Nanobody variants against a Ruminococcus metallo-endopeptidase

The target is an ImmA/IrrE family metallo-endopeptidase from Ruminococcus: MDYNICKDARIASWRCLIDCGVSELPVKPVWIAKHYGVECIDYAPLLHYGESGKVLRREDGRVQIILDPEQPETRKRITILHELGHYLLGHLDAVPLATPGDSTAWHPAEYAAEQFAISVLMPACVLWGLDIHTPVDIASVCNVSQRAARMRAERMETLYKQDRFLTHPLECQVYSQFHAFFRAAKKEKTTLSGQSGL

The starting nanobody, numbered sequentially like the target: EVQLVESGGGLVQPGGSLTLSCAASGFTVGSSIMAWYRQAPGKKRELVAGISLLDFTRYMDSVKGRFTISRDNAKNSVYLQMNSLRAEDTAVYYCAAADWESGLFRYWGQGTLVTVSS

Predicted starting complex, target first:
């Protein structure tokens, strides 16, 4: 199967933003998880050493994301969406192992979940609509760490060069969903520019 | 040219510790999924630990709580801290890096031998 993991993660991220009616940044990961019936719980004893979080399906059918209460807010935010990505992409049922050399089952699932989380927290078409370019601005608007913002800024540079925005129907729908947000941000920018006159 | 060079292997007694290092050149470790694999004689290569672009980690069950993967972007290096070593940990350990576009591990080091024996 010839498969583009990033494309599938982006499609899933657009569906998520649409399904949840997300219309402003920063997004609210706990609210998004709740929309899918997924509860977020700060409870480190359920985490194995080295885990930032995990998603569990309970015997009664409830789905829960387990978080470390000691982690910073920005880390918790991306962890929630990373684990929700695993759930929405079907990873709880199986992650197949591949033979050594050409591919392995572990990292495609982790890569997909990570790309999903990045795309929900920092939607490229929304950042483009805001004309945002720098890691500092991305971190501020999206409420993410500087490391996550820098990774997104590097990807955005490529997308700006290629002029590849609004190339998918779901992306267009997400963009339209943020119209009021773009207007509010544009109005705020104009007010600040007028105030600094001298 | 991408190169991954492992070091830090050796002979260690059961219960001992080792730190494996993987120095990368030709790419930035902070821009790739990195992993440690191991292969014992007559067995298939298996994932030991992995670290994503945003430092989400995964460990095989038998090493959880004993091994820690980390990266140092300033040194362009990835590490595997191995504690409470057991005889079954004896293997050649390989550093691997995923290709950005495909997400497949395309770059591998030559390996470093870890022997856990009395």
């Amino acid at each position: 199967m010839d498969y583009n993991i990033c494309k599938d993660a982006r499609i899933a991220s657009w569906r998520c933003l649409i399904d949840c009616g997300v219309s402003e940044l920063p997004v609210k990961p706990v609210w998004i998880a709740k929309h899918y019936g997924v509860e977020c719980i700060d409870y480190a004893p359920l985490l194995h050493y080295g885990e930032s979080g995990k998603v569990l399906r309970r015997e009664d059918g409830r789905v829960q994301i387990i978080l470390d209460p000691e982690q910073p807010e920005t880390r918790k935010r991306i962890t929630i969406l990373h684990e929700l990505g695993h759930y929405l992409l079907g990873h709880l049922d199986a992650v197949p192992l591949a033979t050594p050399g050409d591919s392995t089952a572990w990292h495609p699932a982790e890569y997909a979940a990570e790309q999903f989380a990045i795309s929900v927290l920092m939607p490229a078409c929304v950042l483009w609509g805001l004309d945002i370019h720098t890691p500092v601005d991305i971190a501020s608007v999206c409420n993410v760490s500087q490391r996550a913002a820098r990774m997104r800024a590097e990807r955005m540079e490529t997308l700006y060069k290629q002029d590849r925005f609004l190339t998918h129907p779901l992306e267009c729908q997400v963009y339209s969903q943020f119209h009021a947000f773009f207007r509010a941000a544009k109005k705020e920018k104009t007010t600040l520019s007028g105030q600094s006159g001298l | 040219e991408v190169q991954l060079v492992e070091s830090g292997g050796g002979l260690v007694q059961p219960g001992g510790s080792l730190t494996l290092s993987c120095a990368a050149s030709g790419f930035t470790v902070g821009s790739s999924i990195m992993a440690w694999y191991r292969q014992a004689p007559g067995k298939k290569r298996e994932l030991v630990a992995g670290i994503s672009l945003l430092d989400f980690t995964r460990y095989m069950d038998s090493v959880k709580g004993r091994f820690t993967i980390s990266r140092d972007n300033a040194k362009n290096s990835v590490y595997l801290q191995m504690n409470s070593l057991r005889a079954e940990d004896t293997a050649v350990y390989y550093c691997a890096a995923a290709d950005w576009e495909s997400g497949l591990f395309r770059y591998w080091g030559q390996g470093t031998l870890v022997t856990v024996s009395s």

All structures and binding outcomes here come from computation, not experiment.

1. Q: The starting design is the first reference, and its Arg58, in CDR2, lies against target Trp106. What does the charge reversal R58D do? A: It is expected to enhance affinity, and this variant becomes the reference. Asp58 still touches Trp106 and adds a hydrogen bond to target His107. The binder also shifts, so that its Ser31 bonds to target Glu154 and its Tyr37 to the backbone of target Ser103. The benefit may come from both the local bond and the new seating.

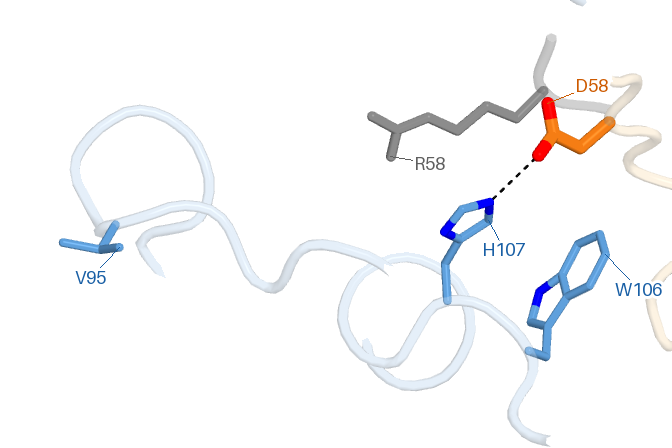
R58D, with the old side chain in gray, the new one in orange, and target Val95, Trp106 and His107 in blue. The close-ups each come from a single predicted structure, whose polar contacts are dashed; the text goes by what most predictions agree on, which may be fewer bonds.

2. Q: Glu101 in CDR3 forms a salt bridge with target Arg155. Does shortening it with E101D matter? A: Predicted binding is about the same, and the reference stays. Asp101 keeps the salt bridge, suggesting that either acid can reach the flexible arginine.

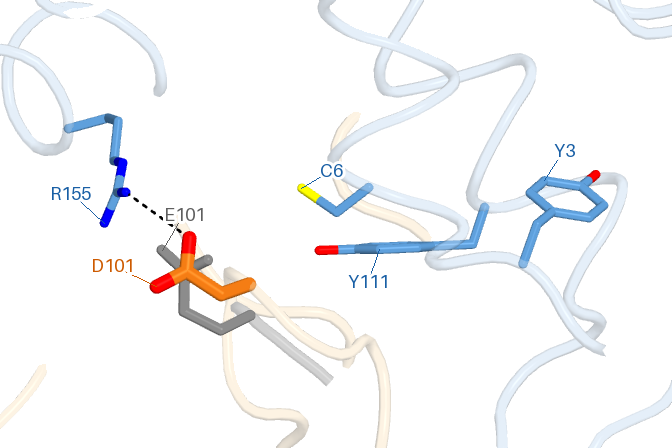
E101D near target Tyr111 and Arg155.

3. Q: Trp100 in CDR3 rests on target Gln115, Met151 and Arg155, and its backbone bonds to target Tyr111. How does W100R fare? A: It is a far poorer predicted binder and is set aside. Arg100 keeps the backbone bond and gains a salt bridge with target Glu154, but the ring's packing is gone. That loss, along with a positive charge placed near Arg155, probably outweighs the new pairing.

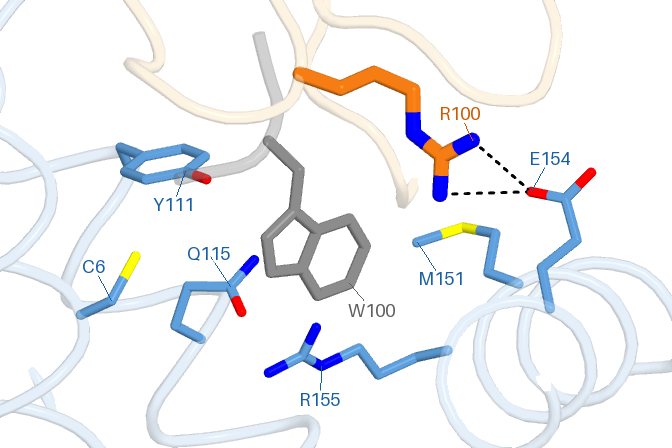
W100R among target Tyr111, Gln115, Met151, Glu154 and Arg155.

4. Q: Ile51 in CDR2 only grazes target Trp106. What follows from I51P? A: The modelled interface deteriorates sharply, and the replacement is dropped. No reliable binding arrangement emerges. Proline restricts the backbone and lacks an amide hydrogen, so it may distort the stretch that positions the neighboring CDR2 residues.

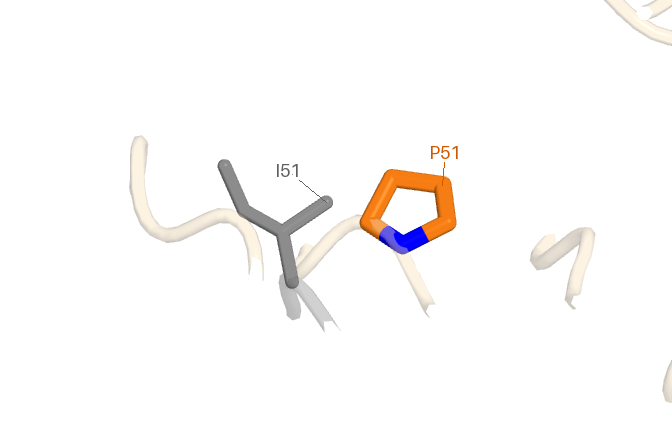
I51P, with no target residue near enough to be drawn.

5. Q: Binder Trp100 contacts target Gln115, Met151 and Arg155 and makes a backbone bond to Tyr111. What happens with W100P? A: The variant underperforms in silico, though less severely than the arginine version, and Trp100 stays. Pro100 preserves the bond to Tyr111 but none of the packing, which suggests that the backbone bond is only part of this position's contribution.

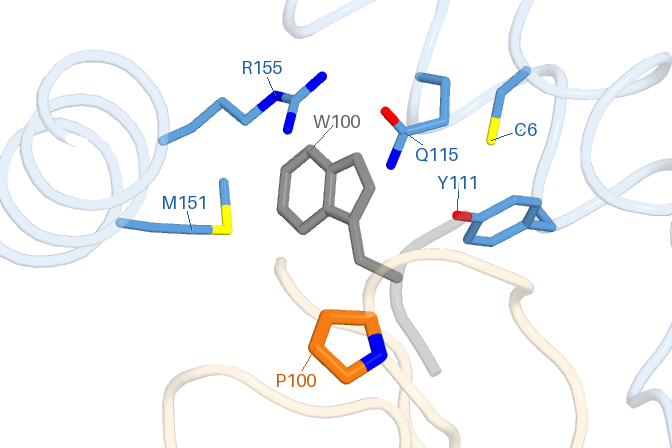
W100P beside target Tyr111, Gln115, Met151 and Arg155.

6. Q: Ser31 in CDR1 touches target Glu154 and hydrogen-bonds to it. What is the effect of S31R? A: It is expected to reduce affinity and is not kept. Arg31 forms a salt bridge with Glu154, but binder Leu53, Tyr59 and Trp100 lose their contacts with target Ile118, Tyr49 and Arg155, respectively. Binder Asp58 also comes close to the like-charged target Glu110. Making room for the long side chain seems to cost more than the bridge returns.

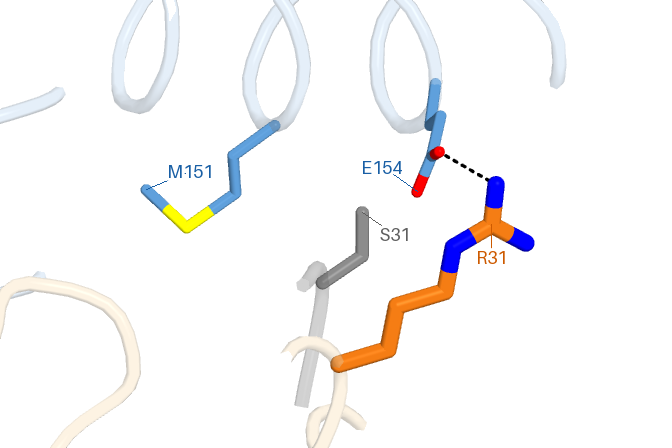
S31R next to target Met151 and Glu154.

7. Q: W100Y puts a different aromatic ring where the binder's tryptophan meets target Gln115, Met151 and Arg155. How does it compare? A: The two perform about equally in silico, so the reference is unchanged. Tyr100 retains the backbone bond to target Tyr111 and the packing against Arg155. Taken with arginine and proline, this suggests that an aromatic face against Arg155 is the useful feature.

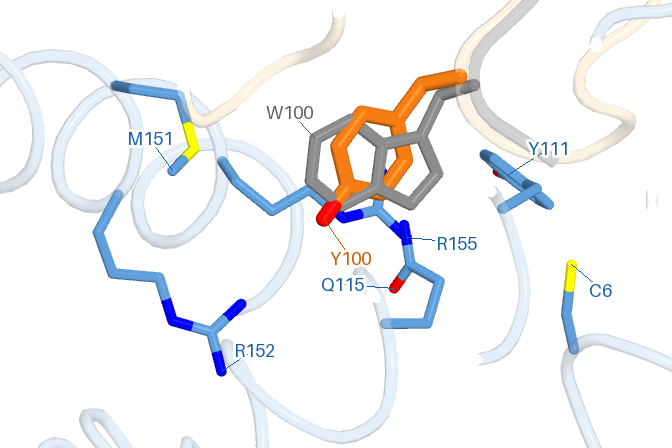
W100Y with target Tyr111, Gln115, Met151 and Arg155.

8. Q: Gly30 in CDR1 makes a backbone bond to target Arg147. In CDR2, Asp55 pairs with that arginine and bonds through its backbone to target Arg75, while Tyr59 leans on target Tyr49. What does G30K+D55E+Y59N do? A: The result is expected to be a much weaker binder, and all three replacements are discarded. The nanobody cannot be placed with confidence. Lost glycine flexibility, a longer acid or a missing ring could each contribute, but the trial does not separate them.

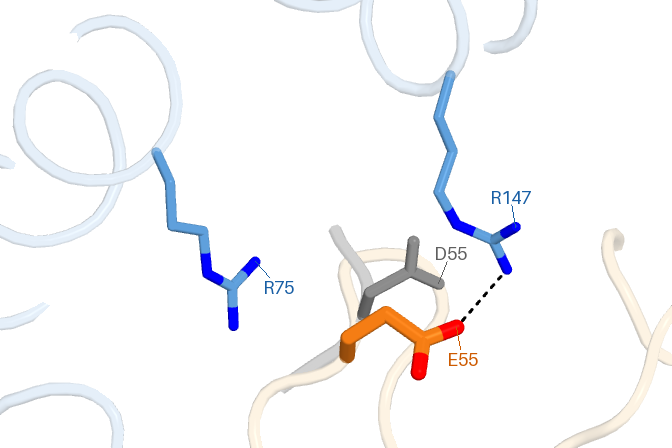
D55E near target Arg75 and Arg147.

9. Q: Binder Gly50, at the start of CDR2, makes only faint contact with target Trp106. What if G50M supplies a side chain? A: The variant underperforms heavily in silico, and glycine stays. Met50 presses against target Trp106 and Glu110, but binder Ser52, Leu53 and Tyr59 each lose packing, and binder Asp58 nears the negative Glu110. The added bulk probably pushes CDR2 out of its close fit.

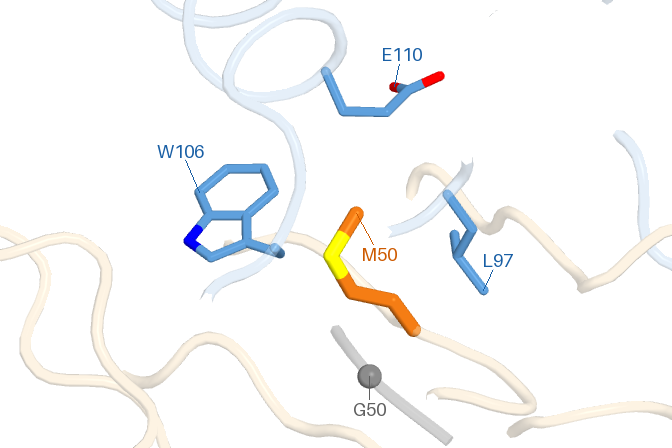
G50M beside target Leu97, Trp106 and Glu110.

10. Q: In CDR2, Ile51 brushes target Trp106, while Asp58 touches it and bonds to target His107. Phe105 in CDR3 covers target Thr104, Ala105 and Trp106. How does I51L+D58W+F105Q fare? A: The modelled interface improves, and all three replacements enter the reference. Leu51 remains marginal. Trp58 maintains a hydrogen bond to His107 while lying against it and target Glu110, and Gln105 gives up the ring's packing but keeps a backbone bond to Thr104. Tryptophan's ability to both pack and bond is a plausible explanation, although no replacement is tested alone.

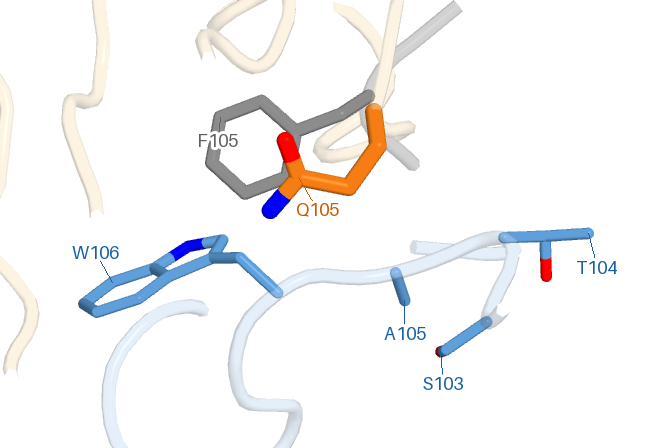
F105Q along target Ser103, Thr104, Ala105 and Trp106.

11. Q: Ile33 in CDR1 sits against target Trp106 and Tyr111, Asp55 in CDR2 pairs with target Arg147, and Leu104 in CDR3 touches target Met1 and Thr104. What comes of I33T+D55R+L104R? A: Predicted affinity falls steeply, and the reference holds. No dependable model of the complex results. Arg55 would put a positive charge beside target Arg75 and Arg147, and the other replacements remove hydrophobic surface, so there are several possible causes.

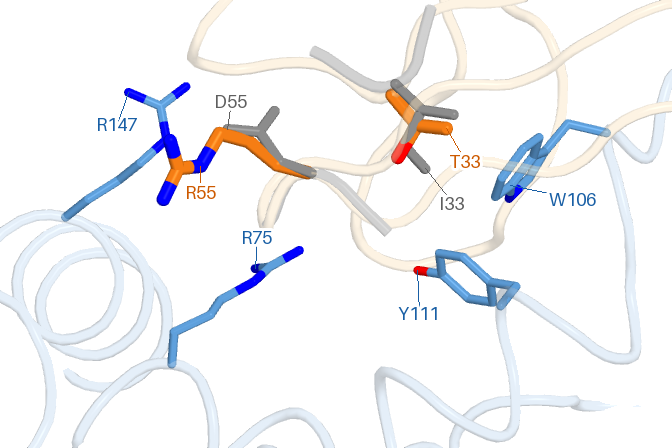
D55R and I33T with target Arg75, Trp106, Tyr111 and Arg147.

12. Q: Leu54 in CDR2 nestles among the target's helical residues Ile78, Glu114, Ile118, Ala148 and Met151. What does L54Y change? A: It gives a better predicted binder, which becomes the reference. Tyr54 keeps those neighbors and adds a hydrogen bond to the backbone of target Arg152, although its own backbone bond to Glu114 is lost. This largely hydrophobic pocket appears to have room for a ring, with a polar partner for the hydroxyl at its far end.

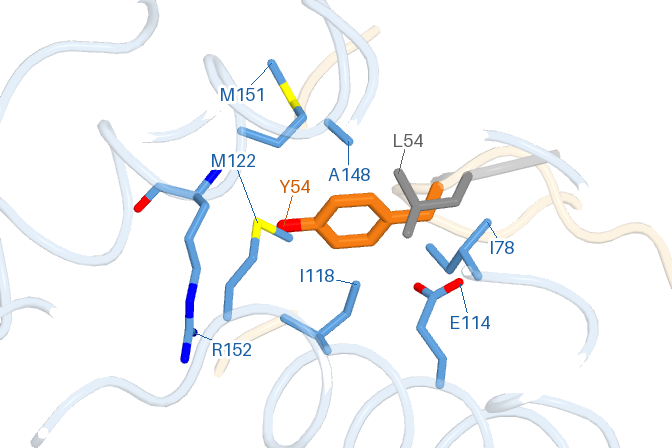
L54Y among target Ile78, Glu114, Ile118, Ala148, Met151 and Arg152.

13. Q: Binder Ser52 touches target Trp106 and bonds to target Glu114, binder Tyr54 fills the pocket, and Gly103 in CDR3 makes a backbone bond to target Tyr111. What is the result of S52G+Y54K+G103R? A: The combination is expected to reduce affinity greatly and is rejected. The nanobody sits differently: Lys54 has no stable partner, while Gly52 and Arg103 merely skim target Gln173 and Asp8, respectively. Burying lysine in the pocket is likely to be costly, but the other replacements may share responsibility.

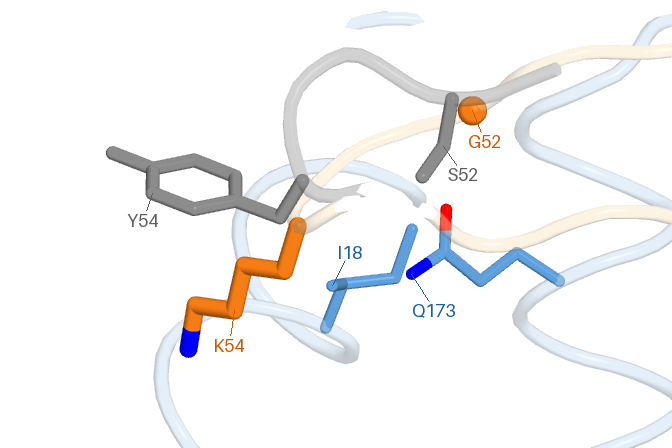
Y54K and S52G, with the old binder overlaid on the new pose and target Ile18 and Gln173 drawn.

14. Q: Gln105 in CDR3 now touches target Trp106 and bonds to target Thr104, backbone to backbone. What does Q105S do? A: The modelled interface is about as good as before, and Gln105 stays. Ser105 keeps the backbone bond and trades the Trp106 contact for packing and another hydrogen bond at Thr104. The backbone pairing, also present with phenylalanine, may matter more than the side chain.

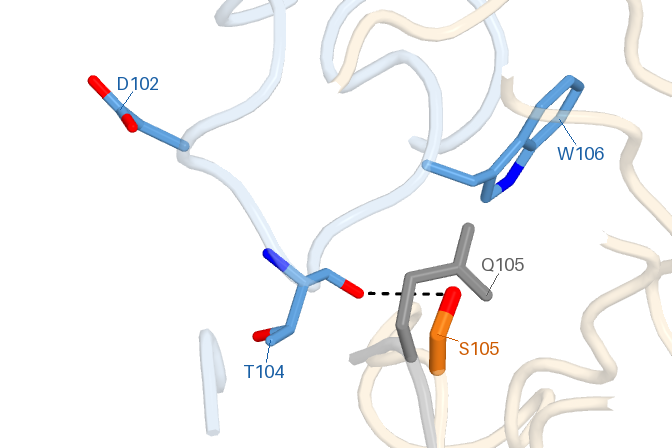
Q105S near target Asp102, Thr104 and Trp106.

15. Q: Ser52 in CDR2 lies against target Trp106 while bonding to target Glu114. How does S52F compare? A: It is expected to be a far weaker binder, so serine remains. The prediction finds no convincing placement. Phenylalanine cannot make the hydroxyl's bond and is probably too large for the space.

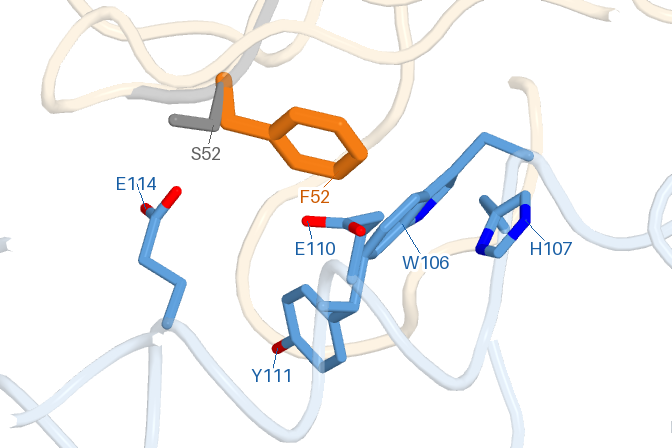
S52F among target Trp106, His107, Glu110, Tyr111 and Glu114.

16. Q: Binder Leu51 hardly reaches target Trp106, Ser52 bonds to target Glu114, and Asp55 pairs with target Arg147. What happens with L51Y+S52K+D55E? A: The variant falls far behind in silico and is not carried forward. Its position on the target is too uncertain to read contacts from. Lysine could in principle pair with Glu114, but all three side chains grow, so crowding in CDR2 is a reasonable guess.

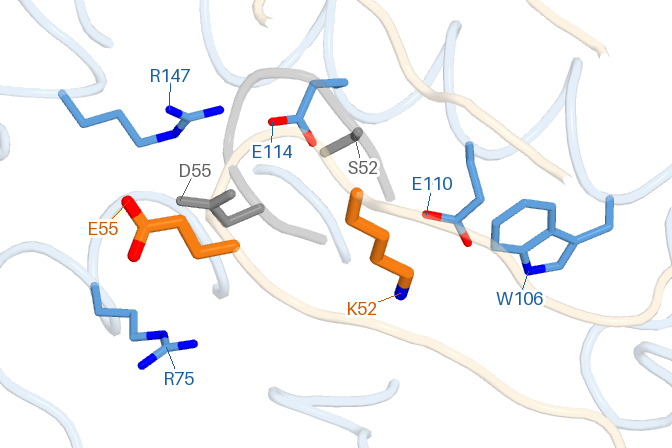
S52K and D55E with target Arg75, Trp106, Glu114 and Arg147.

17. Q: Leu104 in CDR3 rests on target Thr104. Does moving its branch point with L104I make a difference? A: Expected affinity is essentially unchanged, as is the reference. Ile104 only brushes target Met1, Thr104 and Ala105, while binder Gln105 picks up packing against Thr104, perhaps compensating.

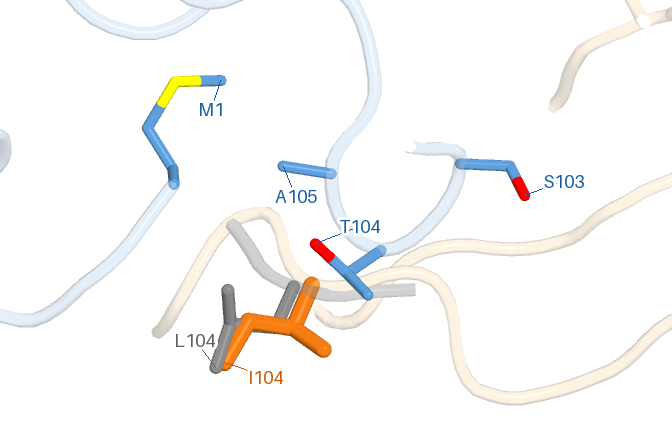
L104I beside target Met1, Ser103, Thr104 and Ala105.

18. Q: Binder Tyr54 bonds to the backbone of target Arg152. In CDR3, Glu101 pairs with target Arg155, and both it and Gly103 make backbone bonds to target Tyr111. What does Y54F+E101V+G103A do? A: The modelled interface deteriorates greatly, and the reference stands. Phe54 still occupies the pocket, Val101 touches Arg155 and Ala103 touches target Met1 and Tyr111, but all those polar links vanish, as does the backbone bond from binder Gln105 to target Thr104. Packing apparently cannot make up for them, though each replacement's share is unknown.

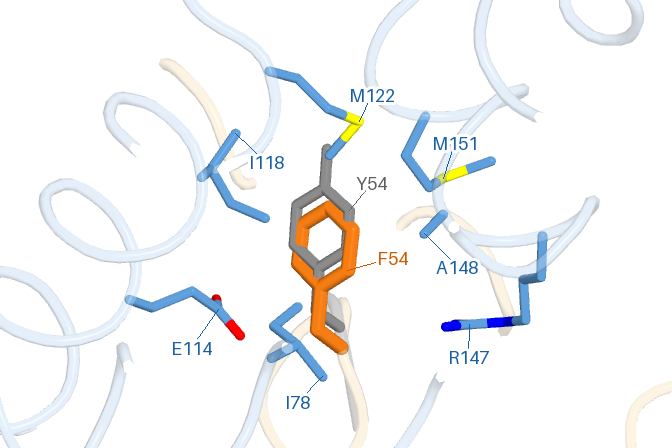
Y54F among target Ile78, Glu114, Ile118, Ala148 and Met151.

The best design overall comes from trial 12. It carries I51L+L54Y+R58W+F105Q and is a far better predicted binder than the start, with a confidently modelled interface: EVQLVESGGGLVQPGGSLTLSCAASGFTVGSSIMAWYRQAPGKKRELVAGLSLYDFTWYMDSVKGRFTISRDNAKNSVYLQMNSLRAEDTAVYYCAAADWESGLQRYWGQGTLVTVSS

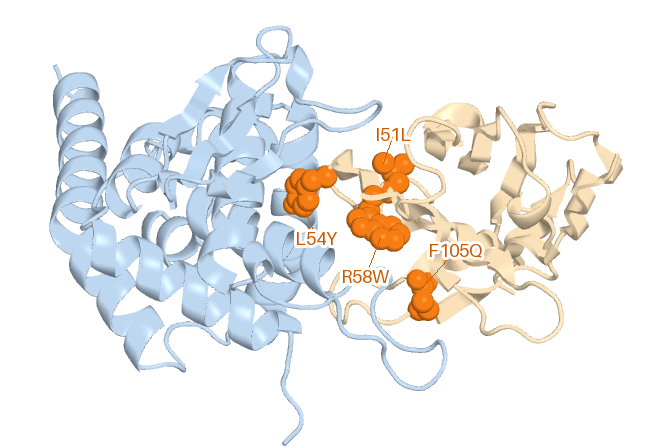
The final complex, with the target in pale blue, the binder in pale orange and the side chains that differ from the start as orange spheres.

The predictions favor a binder that engages this target mainly through CDR2. Position 54 suits tyrosine, which fills the pocket lined by target Ile78, Ile118, Ala148 and Met151 and bonds to the Arg152 backbone. Around it, the favored design has a small, polar Ser52 for target Glu114, an acidic Asp55 for target Arg147, and an aromatic Phe56, never varied here, against target Arg75, Ile78, Thr79 and His82. Position 58 appears to benefit from a side chain that bonds to target His107, as aspartate and tryptophan both do.

In CDR3, the models favor tryptophan or tyrosine at 100 and accept either acid at 101, both positions facing target Arg155. Backbone bonds to target Tyr111 and Thr104 support the loop, while binder positions 104 and 105 allow some variation.

The predictions argue against bulk at binder positions 50 and 52, proline at 51 or 100, and arginine at 31 or 100, even when it gains a salt bridge. Less certainly, since these replacements come in groups, they also disfavor positive charge at 54 or 55 and stripping the polar contacts from 54, 101 and 103 together.